The starting design is a nanobody, modelled against a BRCT domain-containing protein from Vagococcus, possibly just one domain of it. Every structure and binding verdict here comes from computation, and none from experiment.

Target: MNIKNETVVFTGTLITMSRKQAQALVFSLGGKIQKNISKSTTILVVGNLQGDLFTEKVSSKKIETAIKINDKQESIKMIDEKTFFSLIKDNLYLLHSNL

Starting nanobody: DVQLVESGGGLVQAGGSLRLSCAASGFTFSKYNFYWGRQAPGKGREWVSGINALGDTTAYASSVKGRFTISRDNAKNTLYLQMNNLKPEDTALYYCVKDNIISDKLDKPVILYAYWGQGTQVTVSS

The two are predicted to dock like this:
């Protein structure tokens, strides 16, 4: 997955870095950042939410909106923080391999 | 619309076996991780097992390891749970759970706004 073709929204708290730092990584790799979910959004990064998500309900407007959009067109990839970090790592490998 | 329909529950004596199925429709089944959850009477919901989208990685709660086997058939859009050596404490309503978030962690998944089926009852008599 090449991040330059992606439009990224964040929700929840990241463990490894600030929201601003994560957004800077996406921007530096040529991706687009949005504050809110839209029909142009391709990735929603879901950070840590309070509680055990399997046994407790948690509310997030961005996740609800992404689910509604996906019910119609399956266009937004929702990923956890570790998967986001792997995406960054893979894009750095791509840049390195093209030197 | 997302539909998850569990079947295969029933009454079984301790030591017996059951195979649960979950028929899925309304989405691209092969894109998502799936889980089995259960809820015993008077208790909260408990994660039981998970399987990744490809079906090549599985995880189990310690209480069911070695006795239960999760599997999936992506051609048939169906999730399975083979339950062997059943115990009275396995008595619960068993739920098929579709993940909406891509993660490689199956043993404590982030199941945010996951879709849950209606459940199928498993009752294990002593």
């Amino acid at each position: 997955m090449n991040i330059k073709n992606e439009t990224v929204v964040f929700t929840g708290t990241l463990i490894t870095m600030s929201r601003k730092q994560a957004q800077a990584l996406v921007f530096s790799l040529g991706g687009k950042i949005q504050k809110n979910i839209s029909k142009s959004t391709t990735i929603l990064v879901v950070g840590n939410l309070q509680g055990d998500l399997f046994t407790e309900k948690v509310s997030s407007k961005k996740i609800e909106t992404a689910i509604k959009i996906n019910d119609k067109q399956e266009s937004i990839k929702m990923i956890d923080e570790k998967t986001f970090f792997s995406l960054i790592k893979d894009n750095l490998y791509l840049l390195h391999s093209n030197l | 619309d997302v539909q998850l329909v569990e079947s295969g529950g029933g009454l079984v004596q301790a030591g017996g076996s059951l195979r649960l199925s979950c028929a899925a429709s309304g989405f691209t089944f092969s894109k998502y991780n799936f889980y089995w959850g259960r809820q015993a009477p008077g208790k909260g919901r408990e994660w039981v097992s998970g399987i990744n989208a490809l079906g090549d990685t599985t995880a189990y709660a310690s209480s069911v390891k070695g006795r239960f086997t999760i599997s999936r058939d992506n051609a048939k859009n169906t999730l399975y749970l083979q339950m062997n050596n059943l115990k009275p404490e396995d008595t619960a309503l068993y739920y098929c759970v579709k993940d909406n978030i891509i993660s490689d962690k199956l043993d404590k998944p982030v199941i945010l706004y996951a879709y849950w089926g209606q459940g199928t009852q498993v009752t294990v008599s002593s």

Residues are numbered sequentially along each chain, without an antibody numbering scheme. CDR3 makes most of the contacts, running alongside the target's Lys77–Ile79 strand and reaching the helix that carries Ile63 and Ile67. CDR1 hydrogen-bonds to target Glu74, while the nanobody's framework residues Trp47 and Trp116 rest on target Phe54. Each variant edits the best design so far, called the template, and is compared with it.

## Variant 1

Y32D replaces a CDR1 tyrosine that hydrogen-bonds to target Glu74. Y113T replaces a CDR3 tyrosine that lies against target Val58, Ile63 and Ile67 and hydrogen-bonds to Glu64 and nearby backbone.

The variant is predicted to bind much more weakly and has no reliable pose. Aspartate may repel Glu74, and threonine is probably too small to cover the hydrophobic patch.

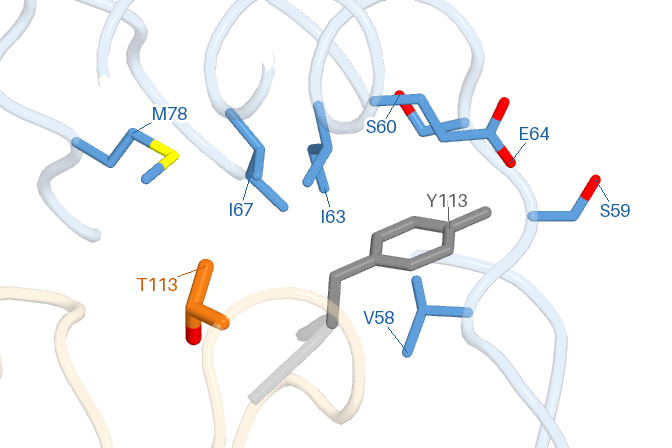
Y113T near target Val58, Ile63 and Ile67, with the old side chain gray, the new one orange and target residues blue. Dashes in these pictures mark polar contacts in a single prediction; the description keeps to bonds found in a majority of the models.

## Variant 2

T28P removes a CDR1 threonine that hydrogen-bonds to target Glu74. In CDR3, P109L changes a proline with no lasting contact, and I111L changes a residue resting on target Phe54.

The modelled interface deteriorates, leaving the pose uncertain. Proline cannot donate a hydrogen bond, which may matter beside Glu74.

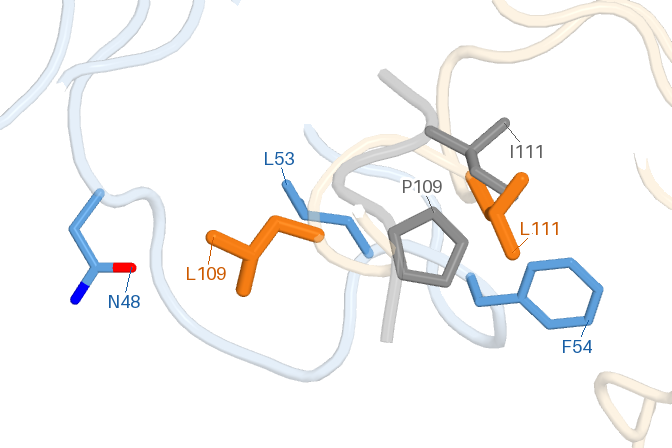
P109L and I111L overlaid on the template's pose, near target Leu53 and Phe54.

## Variant 3

I101Y alters the CDR3 isoleucine nestled against target Val46, Met78, Ile79 and Asp80. Y113L replaces the tyrosine on the hydrophobic patch, and Y115F removes a hydroxyl from the residue bonded to target Asp71.

These edits are predicted to weaken binding greatly, and no convincing pose emerges. Tyrosine may fit poorly at 101, though all three contact sites change at once.

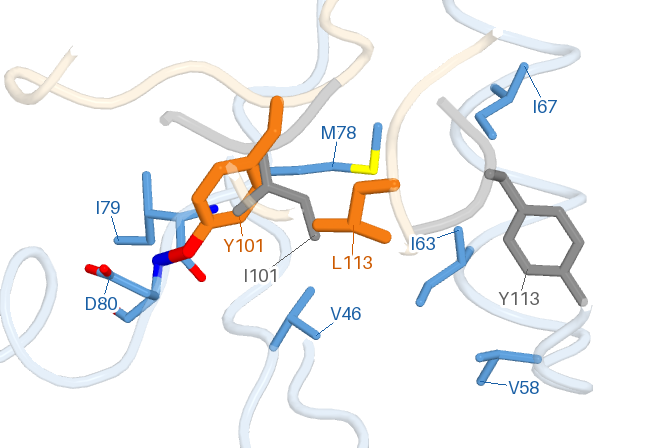
I101Y and Y113L among target Val46, Ile63, Ile67 and Met78.

## Variant 4

T28S shrinks a partner of target Glu74, S103R replaces the CDR3 serine hydrogen-bonded to target Asp80, and L112W enlarges the leucine on target Val58.

The modelled interface deteriorates sharply, with no dependable placement. Arginine could complement Asp80 in charge, but it and the tryptophan may be too bulky.

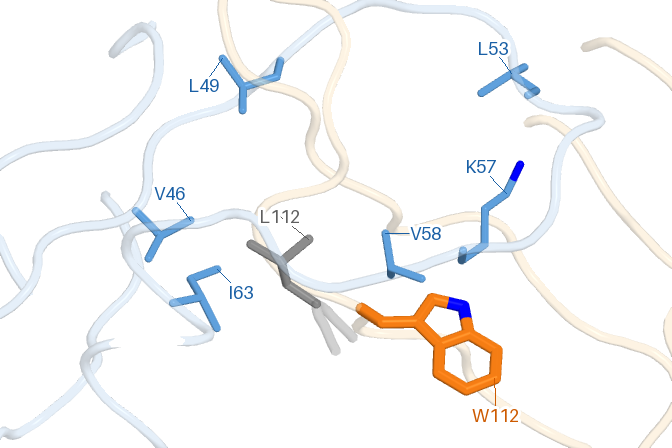
L112W beside target Leu49, Val58 and Ile63.

## Variant 5

Y32E and Y115V replace the tyrosines bonded to target Glu74 and Asp71, respectively. I101F puts a ring where isoleucine meets target Val46 and Met78.

Much weaker binding is predicted, and the pose is unresolved. An acid facing Glu74 and an aromatic at 101 are again plausible causes.

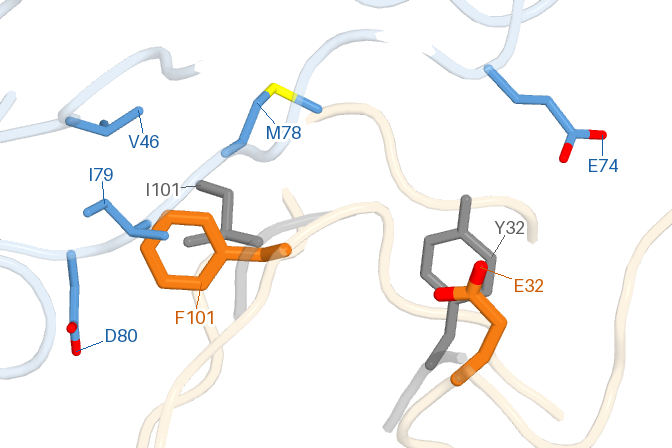
I101F and Y32E with target Val46, Met78 and Glu74.

## Variant 6

T28V removes the hydroxyl near target Glu74, I101K puts a charge at the contact with target Val46 and Met78, and I111F enlarges the residue on target Phe54.

The variant is predicted to bind far more weakly, without a trustworthy pose. Lysine probably suits those nonpolar neighbours poorly, despite target Asp80 nearby.

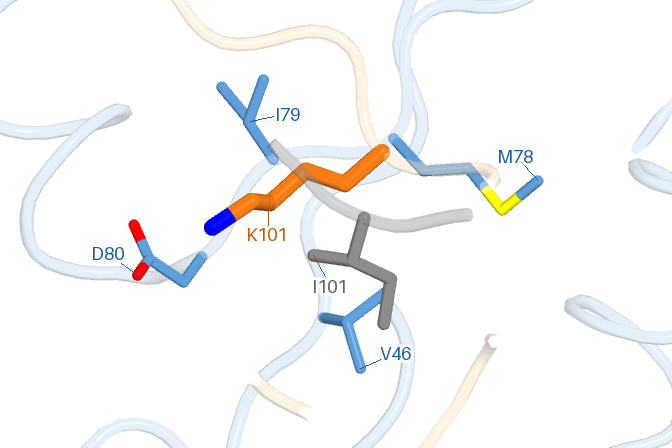
I101K against target Val46, Met78, Ile79 and Asp80.

## Variant 7

I102L changes a CDR3 residue that lies on target Lys77 and Ile79 and pairs its backbone with Met78 and Asp80. D104W replaces an aspartate salt-bridged to target Lys82 but close to Asp80. P109I changes the noncontacting proline.

The set is predicted to weaken binding, and its placement is uncertain. Tryptophan cannot form the salt bridge, and leucine may support the backbone pairing less well.

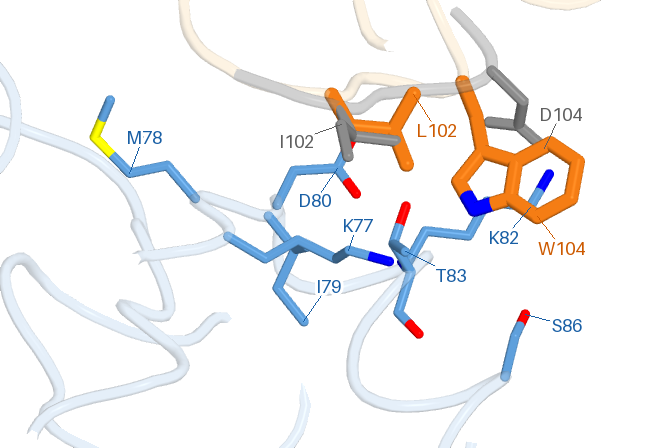
I102L and D104W near target Lys77, Ile79 and Lys82.

## Variant 8

K31D reverses the charge of a CDR1 residue that grazes target Glu74. N100Q lengthens the CDR3 residue on target Met78. Y113F removes the hydroxyl from the tyrosine bonded to target Glu64 and nearby backbone.

This variant is predicted to bind more tightly and becomes the template. Asp31 forms a salt bridge with target Lys77, while Gln100 only brushes Ile67 and Met78. Phe113 loses the hydrogen bonds but still covers target Val58, Ile63 and Ile67, suggesting that the ring is what counts. Nanobody Asp1 gains a backbone bond to target Lys72, and Thr28 loses its bond to Glu74. The salt bridge plausibly helps, though no edit is isolated.

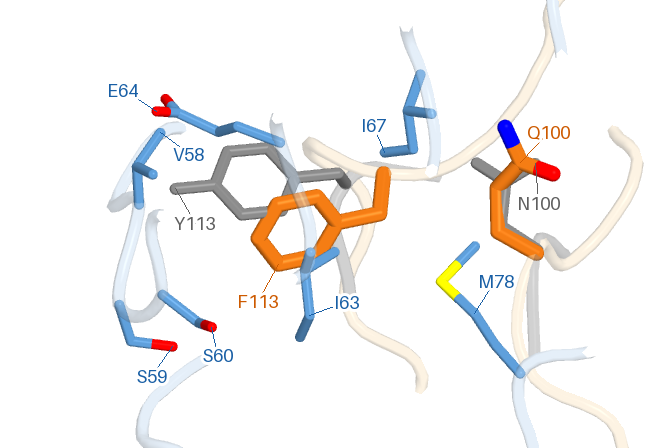
Y113F and N100Q near target Val58, Ile63, Ile67 and Met78.

## Variant 9

Y35M changes a CDR1 residue with no lasting contact. I101R replaces the isoleucine on target Val46 and Met78, and D104E lengthens the acid paired with target Lys82.

The modelled interface deteriorates. Met35 stays uninvolved, while Arg101 loses target Val46 and only skims the strand. Glu104 trades the salt bridge for a hydrogen bond to target Ser86. Both lost interactions may contribute.

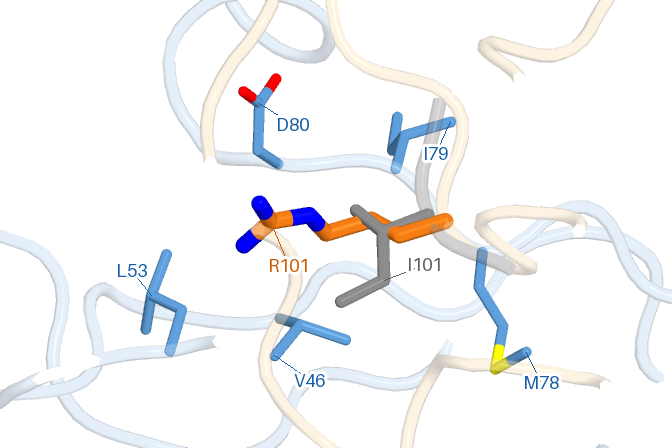
I101R beside target Val46, Met78, Ile79 and Asp80.

## Variant 10

D99F changes a CDR3 aspartate with no persistent target contact, and S103T adds a methyl to the serine bonded to target Asp80.

The pair is predicted to weaken binding severely, and no reliable pose remains. The contacts do not explain this, although Asp99 might help shape the loop.

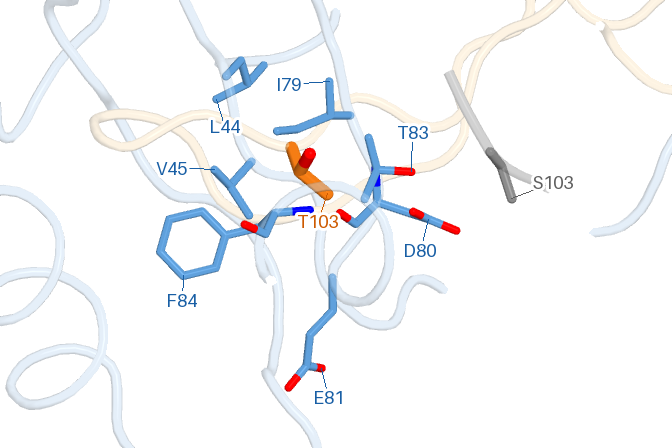
S103T overlaid on the template's pose, near target Ile79, Asp80 and Thr83.

## Variant 11

G26Q adds a side chain where CDR1 grazes target Glu74. Y35K charges a noncontacting position, and I101V shortens the residue on target Val46 and Met78.

Predicted binding is much weaker, with the pose in doubt. Valine may underfill the site, or the CDR1 edits may distort their loop.

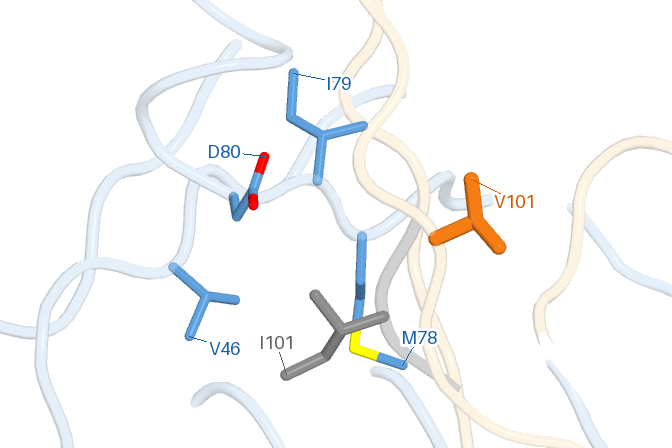
I101V overlaid on the template's pose, beside target Val46 and Met78.

## Variant 12

G26Q and F27W enlarge two CDR1 residues that meet target Glu74. I102F replaces the isoleucine paired with the target strand, whose backbone also bonds to target Thr83.

The modelled interface deteriorates greatly and yields no credible pose. Extra bulk could obstruct the close backbone approach at either site.

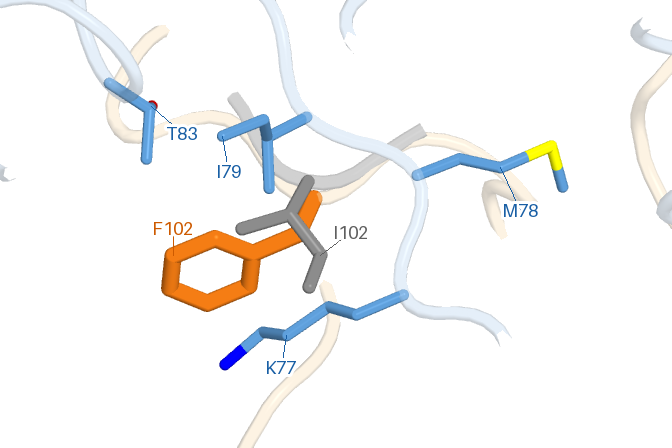
I102F near target Lys77, Ile79 and Thr83.

## Variant 13

D31E lengthens the acid paired with target Lys77, Y32F removes the hydroxyl at the contact with target Glu74, and S103T changes the partner of target Asp80.

The variant is predicted to bind more weakly. Thr103 keeps serine's contacts, and Glu31 keeps the salt bridge but sits near the like-charged Glu74. Phe32 loses its hydrogen bond and most of its contact, and nanobody Asp1 loses its bond to target Lys72. The cost therefore probably arises around CDR1.

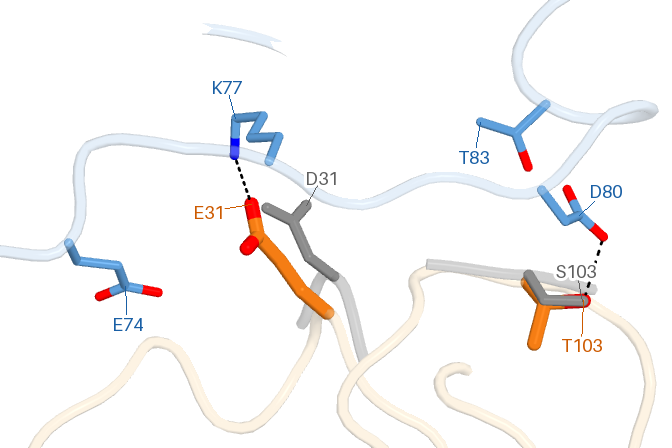
S103T and D31E with target Asp80, Lys77 and Glu74.

## Variant 14

In CDR3, D107F replaces an aspartate with no lasting contact, and I111D replaces the isoleucine on target Phe54.

Predicted binding is essentially unchanged, so the template stays. Both new residues touch target Leu53, and nanobody Val110 gains contact with Leu49. These may offset the lost Phe54 contact, or that contact may matter little.

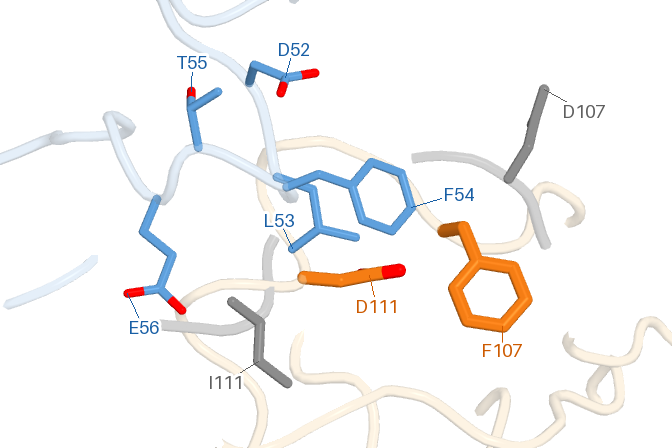
I111D and D107F near target Leu53 and Phe54.

## Variant 15

D107F again changes the noncontacting aspartate. P109N replaces a proline that grazes target Leu53, and L112E replaces the leucine lying on target Glu56 and Val58.

The edits are predicted to strengthen binding, and all three enter the template. Glu112 hydrogen-bonds to the backbone of target Val58, and nanobody Val2 gains contact with Asp71. Phe107 and Asn109 make no steady contact. The new bond may help, as may a change in loop shape.

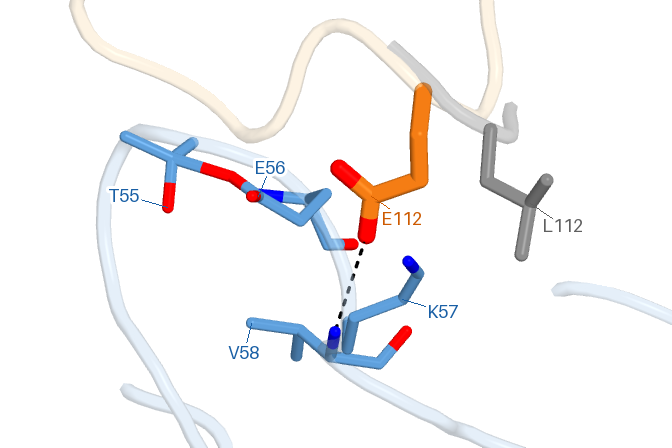
L112E beside target Glu56, Lys57 and Val58.

## Variant 16

N52T in CDR2 and I111D in CDR3 change residues that have no lasting target contact in this template.

The modelled interface improves, and both edits are carried forward. Neither new residue engages the target. Nanobody Ile102 gains packing on target Met78, while Val2 loses its packing on Asp71. Any benefit seems indirect, and the contacts leave it largely unexplained.

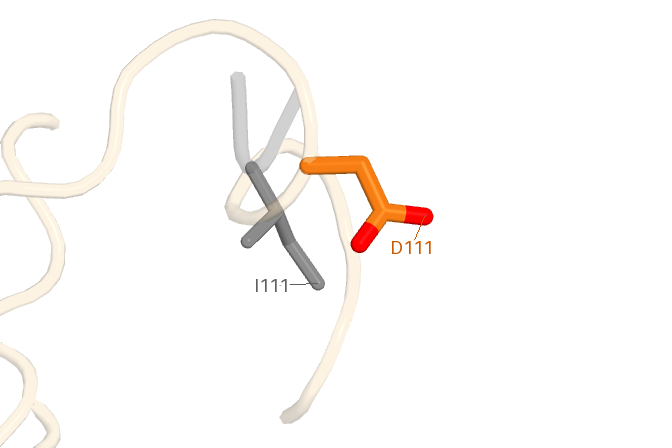
I111D, with no target residue close enough to be drawn.

## Variant 17

F27I replaces the ring on target Glu74, and T28N changes a residue whose backbone now bonds to that glutamate. I102T makes the isoleucine on target Lys77, Met78 and Ile79 smaller and polar.

This variant is predicted to bind much more weakly and finds no dependable pose. Threonine keeps isoleucine's branching but offers less nonpolar surface, which may loosen the strand contact.

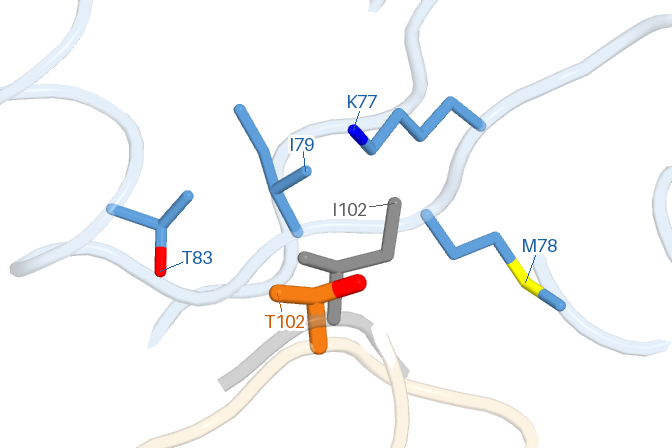
I102T against target Lys77, Met78 and Ile79.

## Variant 18

G26W replaces a glycine whose backbone now bonds to target Gln73 and Glu74. I102M changes the strand-pairing isoleucine, and E112D shortens the glutamate resting on target Val58.

The combination is predicted to weaken binding greatly. Trp26 only grazes Glu74, and backbone bonds from nanobody positions 2, 26 and 28 disappear. Met102 keeps the strand pairing but loses the bond to target Thr83 and the packing on Met78. Asp112 leaves Val58. Tryptophan probably pushes CDR1 away, compounding the CDR3 losses.

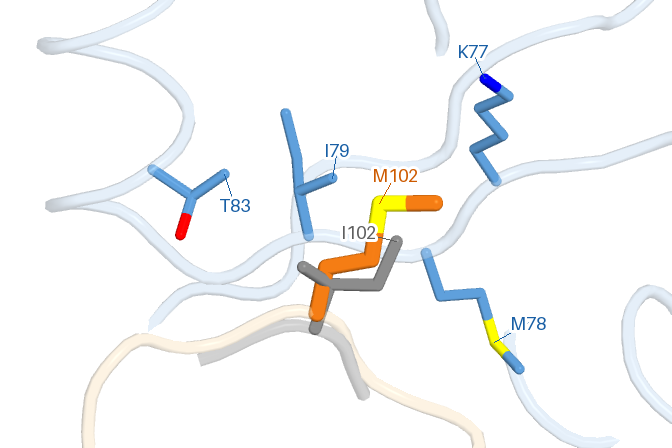
I102M near target Lys77, Met78, Ile79 and Thr83.

## Variant 19

Y32E replaces the tyrosine bonded to target Glu74, S103T changes the serine on target Asp80, and D104Y replaces the acid paired with target Lys82.

The modelled interface deteriorates sharply, with no reliable pose. Since threonine at 103 can keep its contacts, repulsion from Glu74 and the missing salt bridge are likelier causes.

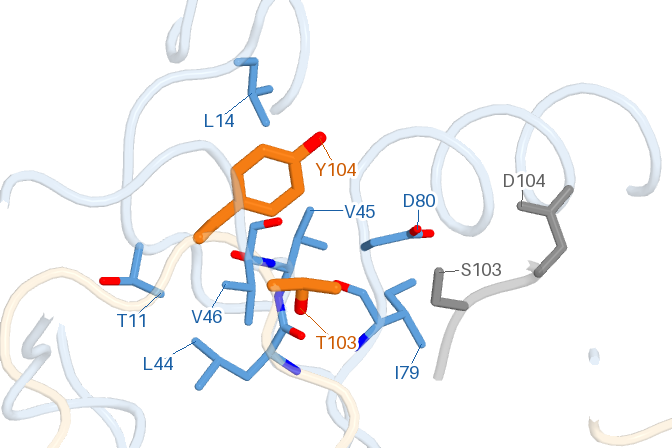
D104Y and S103T overlaid on the template's pose, near target Ile79 and Asp80.

## The resulting design

The best design is variant 16, carrying K31D, N52T, N100Q, D107F, P109N, I111D, L112E and Y113F. It has a confidently modelled interface and is predicted to bind much more tightly than the starting nanobody.

Final nanobody: DVQLVESGGGLVQAGGSLRLSCAASGFTFSDYNFYWGRQAPGKGREWVSGITALGDTTAYASSVKGRFTISRDNAKNTLYLQMNNLKPEDTALYYCVKDQIISDKLFKNVDEFAYWGQGTQVTVSS

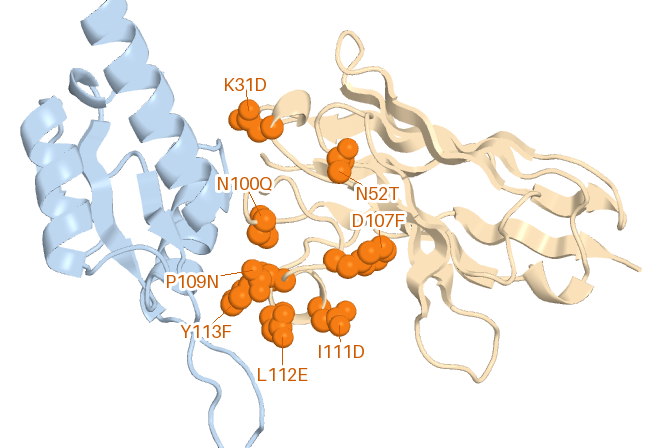
The final complex, with the target pale blue, the nanobody pale orange and side chains that differ from the start as orange spheres.

## What the predictions favor

The predictions favor a CDR3 paired backbone to backbone with target Met78 and Asp80, with isoleucine at nanobody positions 101 and 102. Every variant that replaces either fares worse, though always alongside other edits. Next to them, Ser103 hydrogen-bonds to target Asp80, Asp104 pairs with target Lys82, and Lys108 pairs with target Asp80.

The target's hydrophobic patch around Leu49, Val58 and Ile63 appears to want an aromatic ring at nanobody position 113, with no need for a hydroxyl. Glutamate suits position 112, and positions 107, 109 and 111 can change without offering any direct contact.

Around target Glu74, the models favor keeping the nanobody's Gly26, Phe27, Thr28 and Tyr32, with Asp31 reaching target Lys77. They argue against bulk at 26, an acid at 32, charged or aromatic residues at 101, and giving up the salt bridge at 104.